Student: The target is the transcription antitermination protein NusB from Gammaproteobacteria.

Target sequence: MGKSSINVWARRRARRALMQAVYAWQMTDGDVADIAAQFDGSEHLKRADEDYFNECLRGVLAGVDELDPLFEPYLDRRIDQLDYVERAILRAGSYEMKARLDVPVRVVIDEWVELAKRFGAQDSFRYINGVLDRVARDVRGTELAPATPSADNGLQQSPAQPGG

Starting nanobody: QVQLQESGGGLVQPGGSLRLSCAASGFTLSQYVMSWVRQAPGEGREWVSDIVGPLDVIFYADSVKGRFTIARDNVKNTLYLLMDSLKSDDTAVYYCARRPPGVRRSLDGSFHWGQGTQVTVSS

Predicted starting complex, target first:
Amino acid sequence: MGKSSINVWARRRARRALMQAVYAWQMTDGDVADIAAQFDGSEHLKRADEDYFNECLRGVLAGVDELDPLFEPYLDRRIDQLDYVERAILRAGSYEMKARLDVPVRVVIDEWVELAKRFGAQDSFRYINGVLDRVARDVRGTELAPATPSADNGLQQSPAQPGG
Amino acid sequence: QVQLQESGGGLVQPGGSLRLSCAASGFTLSQYVMSWVRQAPGEGREWVSDIVGPLDVIFYADSVKGRFTIARDNVKNTLYLLMDSLKSDDTAVYYCARRPPGVRRSLDGSFHWGQGTQVTVSS
């Protein structure tokens, strides 16, 4: 039954491909449709969640003017002085954080920080983690609030019995 | 100073293969967008392929997809274009180019160009 584990790895491959596509777009000033077409059927998307990739790519590239203000206040320099890999990670990570409320905020941060560890400059992942943590407080504040009250929704109908 | 020197061109029959080389000096090739561009007699420049370093995102023109392969040797600081199943339409001078970050293909006035190498596919 290929449930959660296959979807998790396909999703991770989609994030890596998204980083590569946003990076290539930044480096080439490319057209969104051209970037997407070059990735379609490519080795970059092998065994990846292609629907996730294409949705996020469109959202990131169409929305940089709305995404950049989310993390820009927390940078130590201008966006145009930011390393292109870090810029791609911050853009894609901020998009996922804002637009994919179905993904827990800690998962978003951990996955994009992991990509920064693998592909960014040495120690850039600490910088990325700090910036994304600040963005999360602005965009996902209710998710970061203190623990929610116990759910009284009836999903567990039997009383909790210490029994030992 | 940035220098690019292409080699490996020549006369080949249809269906044949060639490997073009572009030796780079004055910069680390893997840190840039590197392109192959060709120009047939009497035609404008036609983009062939990009490799976008350092994450190595690779793009091909539809006209060469499946027949041409772009590759890079970081130790030799050399870019390659491996050309298979050559057709007469592939006859052109082939140029290696370095693109500034953030510059699209159509704004090639700011590119650094090699001297070109002639490829002739003739029956």

Tutor: All structures and binding effects here are computed predictions, so experiments might show something different.

Student: Numbering sequentially along each chain, what does the binder swap Val52Trp do?

Tutor: Val52Trp is computed to be unfavorable. In CDR2, valine rests against the target's helical Tyr23, Ala24 and Met27. Tryptophan trades Tyr23 for Thr28, while the binder's Val33 loses target Met27 and Thr28, suggesting that the large ring crowds its neighbors. The start remains the running best.

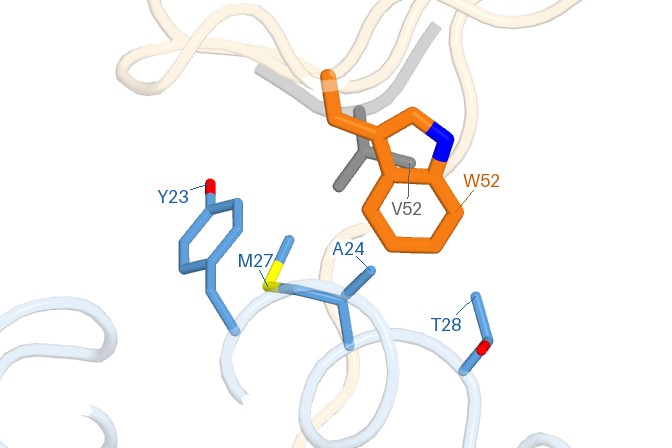
Val52Trp beside target Tyr23, Ala24, Met27 and Thr28, with the old side chain gray, the new one orange and target residues blue. Each close-up shows one of several predicted models, with close polar atoms joined by dashes; a bond that most other predictions lack is treated as absent in the text.

Student: What about Gly53Trp, next door?

Tutor: It is far inferior by the score. Glycine's backbone hydrogen-bonds to target Tyr23, whereas the variant cannot be placed reliably on the target. There is probably too little room for tryptophan.

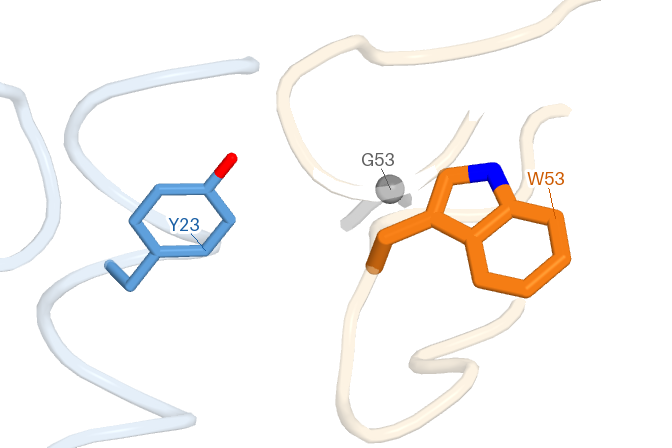
Gly53Trp with target Tyr23.

Student: How does Arg104Leu fare in CDR3?

Tutor: This swap is computed to be strongly unfavorable. Arginine lies against the target's loop residue Asp29 and forms a salt bridge with it. Leucine has no charge to offer the carboxylate and finds no lasting contact.

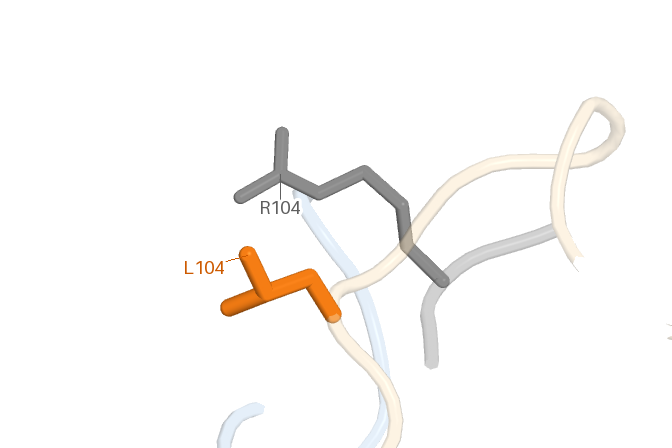
Arg104Leu, with the old binder laid onto the new pose and no target residue near enough to draw.

Student: And Val103Lys?

Tutor: By the score, it is inferior to the start. Either side chain only grazes the target, but with lysine the binder's Arg104 loses its salt bridge to target Asp29. The added positive charge may unsettle that neighboring pair.

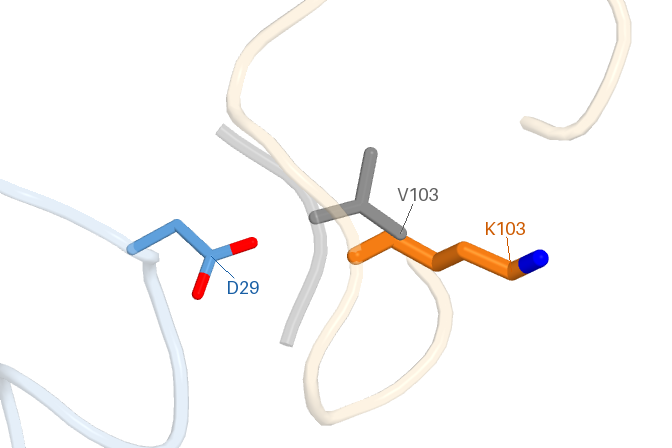
Val103Lys with target Asp29.

Student: What happens with Gly102Arg?

Tutor: It is computed to be highly unfavorable. This CDR3 glycine makes a backbone-to-backbone hydrogen bond with target Met27, and with arginine no dependable bound arrangement emerges. Such a close approach may leave no space for a long side chain.

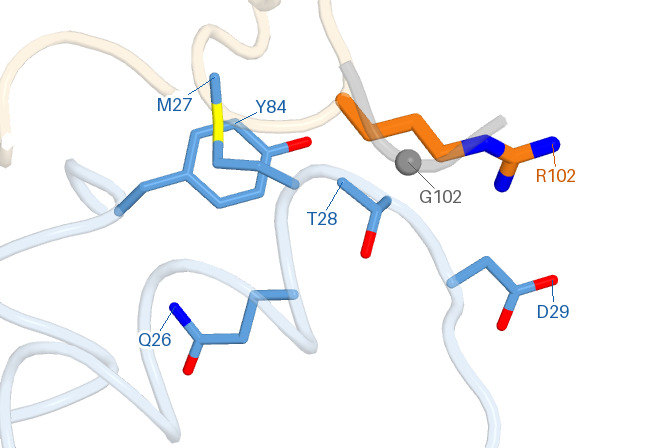
Gly102Arg laid onto the earlier design's pose, with target Gln26, Met27, Thr28, Asp29 and Tyr84.

Student: What does Gln31Tyr do in CDR1?

Tutor: It is about level with the start by the score. Both residues merely brush target Met27, so the ring seems to add little. The salt bridge from binder Arg105 to target Asp34 disappears without evident cost. Glutamine stays.

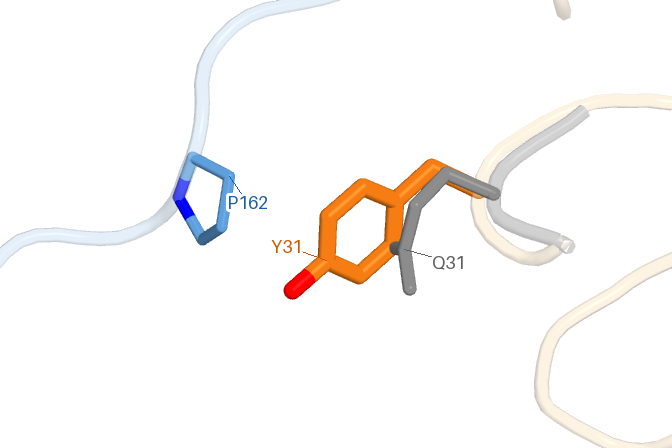
Gln31Tyr with target Pro162.

Student: How about Ser110Tyr in CDR3?

Tutor: Ser110Tyr is computed to be favorable and becomes the running best. Neither residue holds a steady contact with the target. Binder Val52 loses target Ala24, and binder Arg105 loses its bridge to target Asp34, so the contacts do not explain the gain.

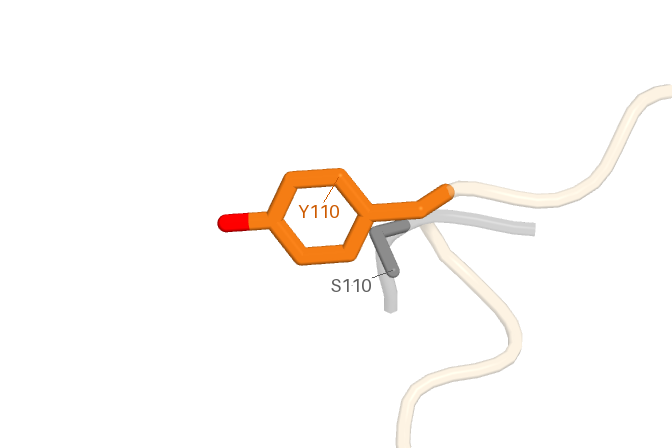
Ser110Tyr, with no target residue close enough to draw.

Student: On that background, what does Arg104Lys do?

Tutor: The variant is far inferior by the score. Lysine keeps the charge but only skims target Thr28 and Asp29, without the salt bridge. The binder's Arg99 also loses its hold on target Thr28. Taken with the leucine result, this suggests that the site needs arginine's reach and its flat, hydrogen-bonding guanidinium group.

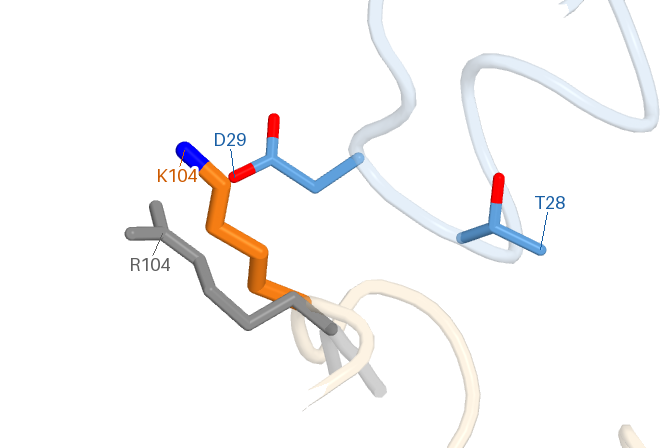
Arg104Lys with target Thr28 and Asp29.

Student: And Asp56Gly in CDR2?

Tutor: It is superior by the score and joins Ser110Tyr in the running best. Aspartate only grazes target His44, and glycine has no lasting contact. Binder Val52 gains target Ala24 and Thr28, although binder Gly53 and Leu55 lose backbone hydrogen bonds to target Tyr23 and Gln20, respectively, and Leu55 leaves target Met19. Glycine's flexibility may let the loop settle differently.

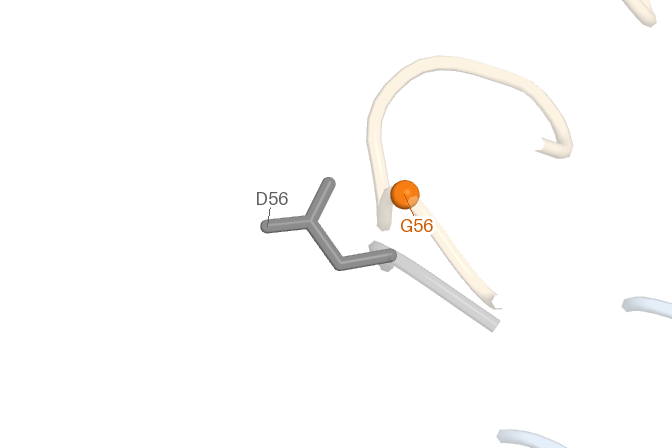
Asp56Gly, with no target residue within drawing range.

Student: What comes of Val103Ile?

Tutor: It is computed to be roughly neutral, so valine stays. Both side chains sit at the fringe of target Met27, Thr28 and Asp29. Unlike lysine, a similar hydrophobic residue leaves the neighboring salt bridge intact.

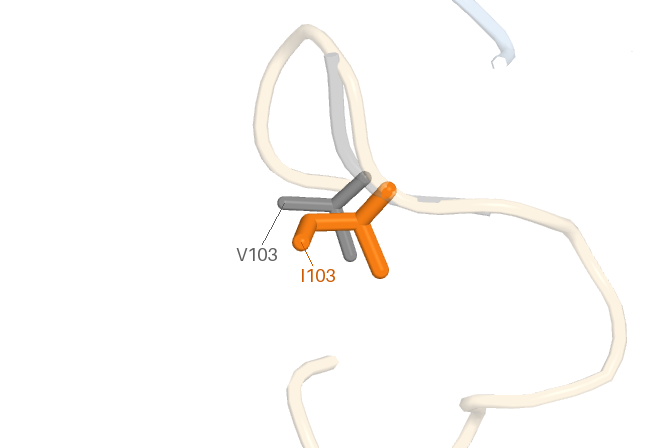
Val103Ile, with no target residue near enough to show.

Student: How does Phe59Ser compare?

Tutor: This CDR2 swap is inferior by the score. Phenylalanine spans target Ala24, Ile35, Gln38 and Phe39, while serine keeps only Gln38. A small polar group presumably leaves this largely hydrophobic patch uncovered.

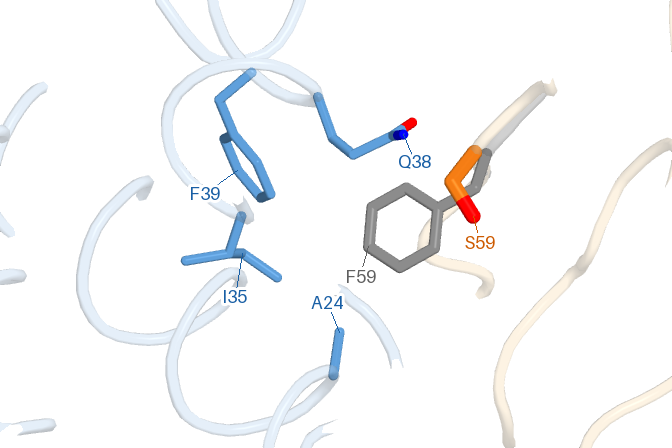
Phe59Ser with target Ala24, Ile35, Gln38 and Phe39.

Student: What about Val57Tyr, in the same loop?

Tutor: It is computed to be strongly unfavorable. Valine nestles among target Gln20, Ala24 and Phe39, whereas tyrosine meets Phe39 and His44. The binder's framework Tyr60 also loses its backbone hydrogen bond to target Gln38. The ring appears too large for valine's niche.

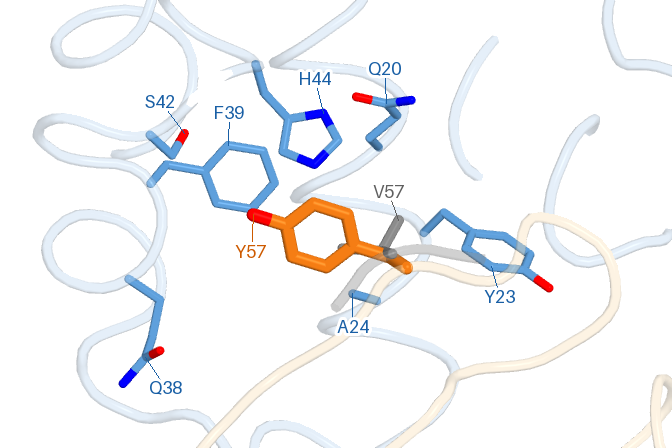
Val57Tyr with target residues including Gln20, Ala24, Gln38, Phe39 and His44.

Student: And Tyr32Ala in CDR1?

Tutor: By the score, it is inferior to the running best. Neither residue steadily touches the target, yet binder Arg99 loses target Thr28 and binder Val52 loses target Ala24. Tyrosine may support the binding loops from within the nanobody.

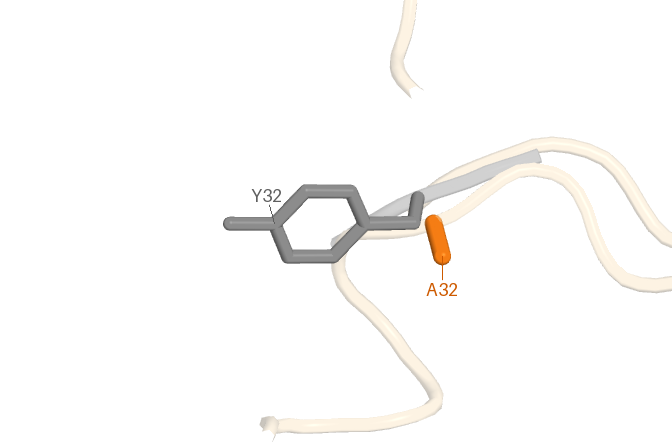
Tyr32Ala, with no target residue close enough to appear.

Student: What does Arg99Gly do?

Tutor: Arg99Gly is computed to be very unfavorable. This CDR3 arginine presses against target Thr28 and hydrogen-bonds to its backbone. The glycine variant has no trustworthy placement on the target, which suggests that the side chain is an anchor.

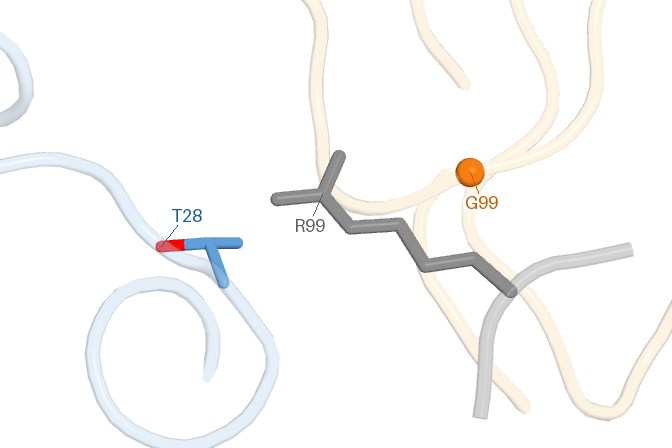
Arg99Gly with target Thr28.

Student: How does Val33His turn out?

Tutor: It is far inferior by the score. From CDR1, valine contacts target Met27 and Thr28, but histidine retains only Thr28. Binder Val52 also loses target Tyr23 and Ala24, and binder Phe59 loses target Ile35. A larger, more polar ring probably disturbs the close fit.

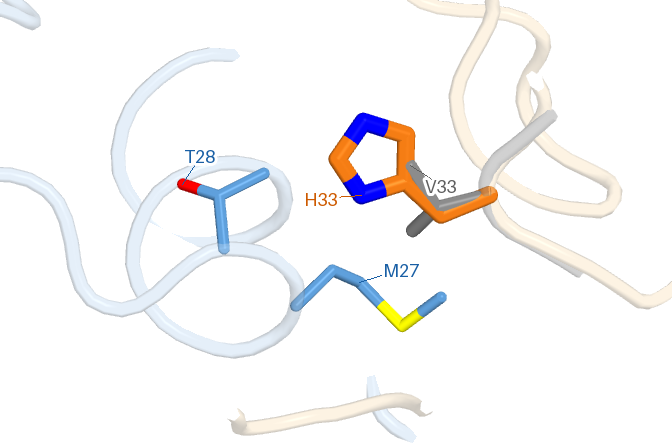
Val33His with target Met27 and Thr28.

Student: What about Val52Ile?

Tutor: It is computed to be favorable and is carried into the running best. Isoleucine touches target Tyr23, Ala24, Met27 and Thr28, just as valine does. Its extra carbon plausibly fills the space more snugly, without the crowding inferred for tryptophan.

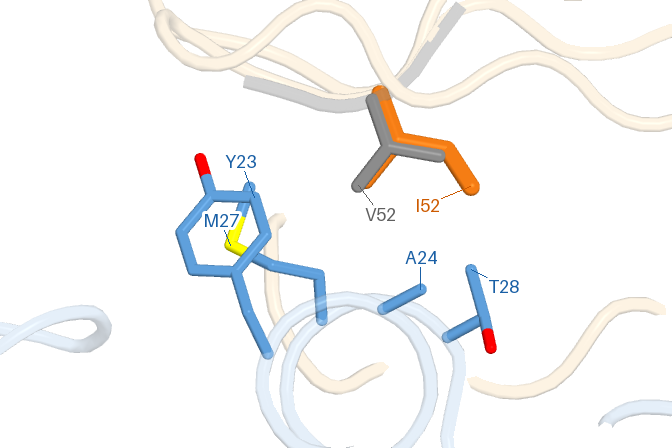
Val52Ile with target Tyr23, Ala24, Met27 and Thr28.

Student: And Gly53Pro?

Tutor: That variant is far inferior by the score. In the running best, glycine only brushes target Tyr23 and Met27. Proline's backbone hydrogen-bonds to Tyr23, which binder Pro54 now also contacts, while binder Val33 loses target Thr28. These contacts do not explain so large a drop. Since tryptophan also fares badly, the position may need glycine's small size or backbone freedom.

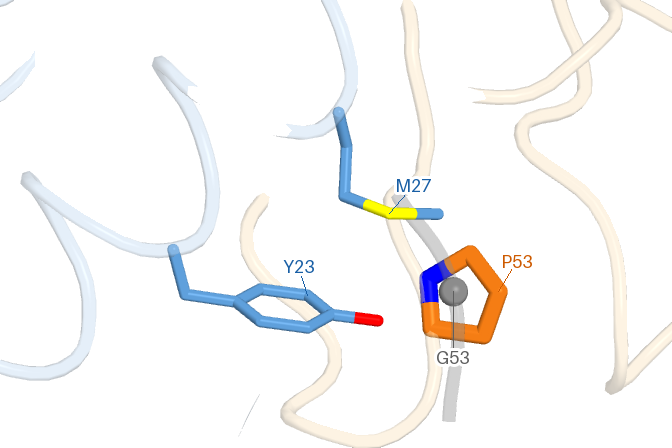
Gly53Pro with target Tyr23 and Met27.

Student: Which design is best overall?

Tutor: Val52Ile+Asp56Gly+Ser110Tyr, which is far superior to the start by the score and has a confidently predicted interface.

Its sequence: QVQLQESGGGLVQPGGSLRLSCAASGFTLSQYVMSWVRQAPGEGREWVSDIIGPLGVIFYADSVKGRFTIARDNVKNTLYLLMDSLKSDDTAVYYCARRPPGVRRSLDGYFHWGQGTQVTVSS

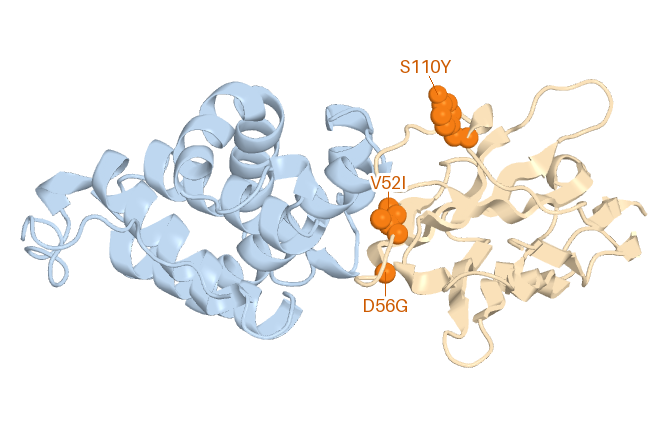
The whole final complex, with the target pale blue, the binder pale orange and side chains that differ from the start as orange spheres.

Student: What does this target want from a binder?

Tutor: The predictions favor closely fitted hydrophobic side chains over the target's helical surface around Tyr23, Ala24, Met27 and Phe39. On the binder, that means compact branched residues at Val33, Ile52 and Val57, and an aromatic ring at Phe59. Binder Leu55 covers target Tyr23, Val85 and Phe119, and binder Pro101 meets target Met27 and Tyr84, though no variant tests either.

For polar anchors, they favor binder Arg99 against target Thr28 and binder Arg104 paired with target Asp29, alongside backbone hydrogen bonds from binder Gly102 to target Met27 and binder Tyr60 to target Gln38. They also prefer glycine at binder positions 53 and 56 and tyrosine at 32 and 110, despite little direct contact.

In the binder, they weigh against bulky rings at 33, 52 and 57, replacing Gly53 or Gly102, trimming Tyr32 or Phe59, and lysine at 103. Both anchoring arginines are best kept, since even lysine at 104 is predicted to weaken binding greatly.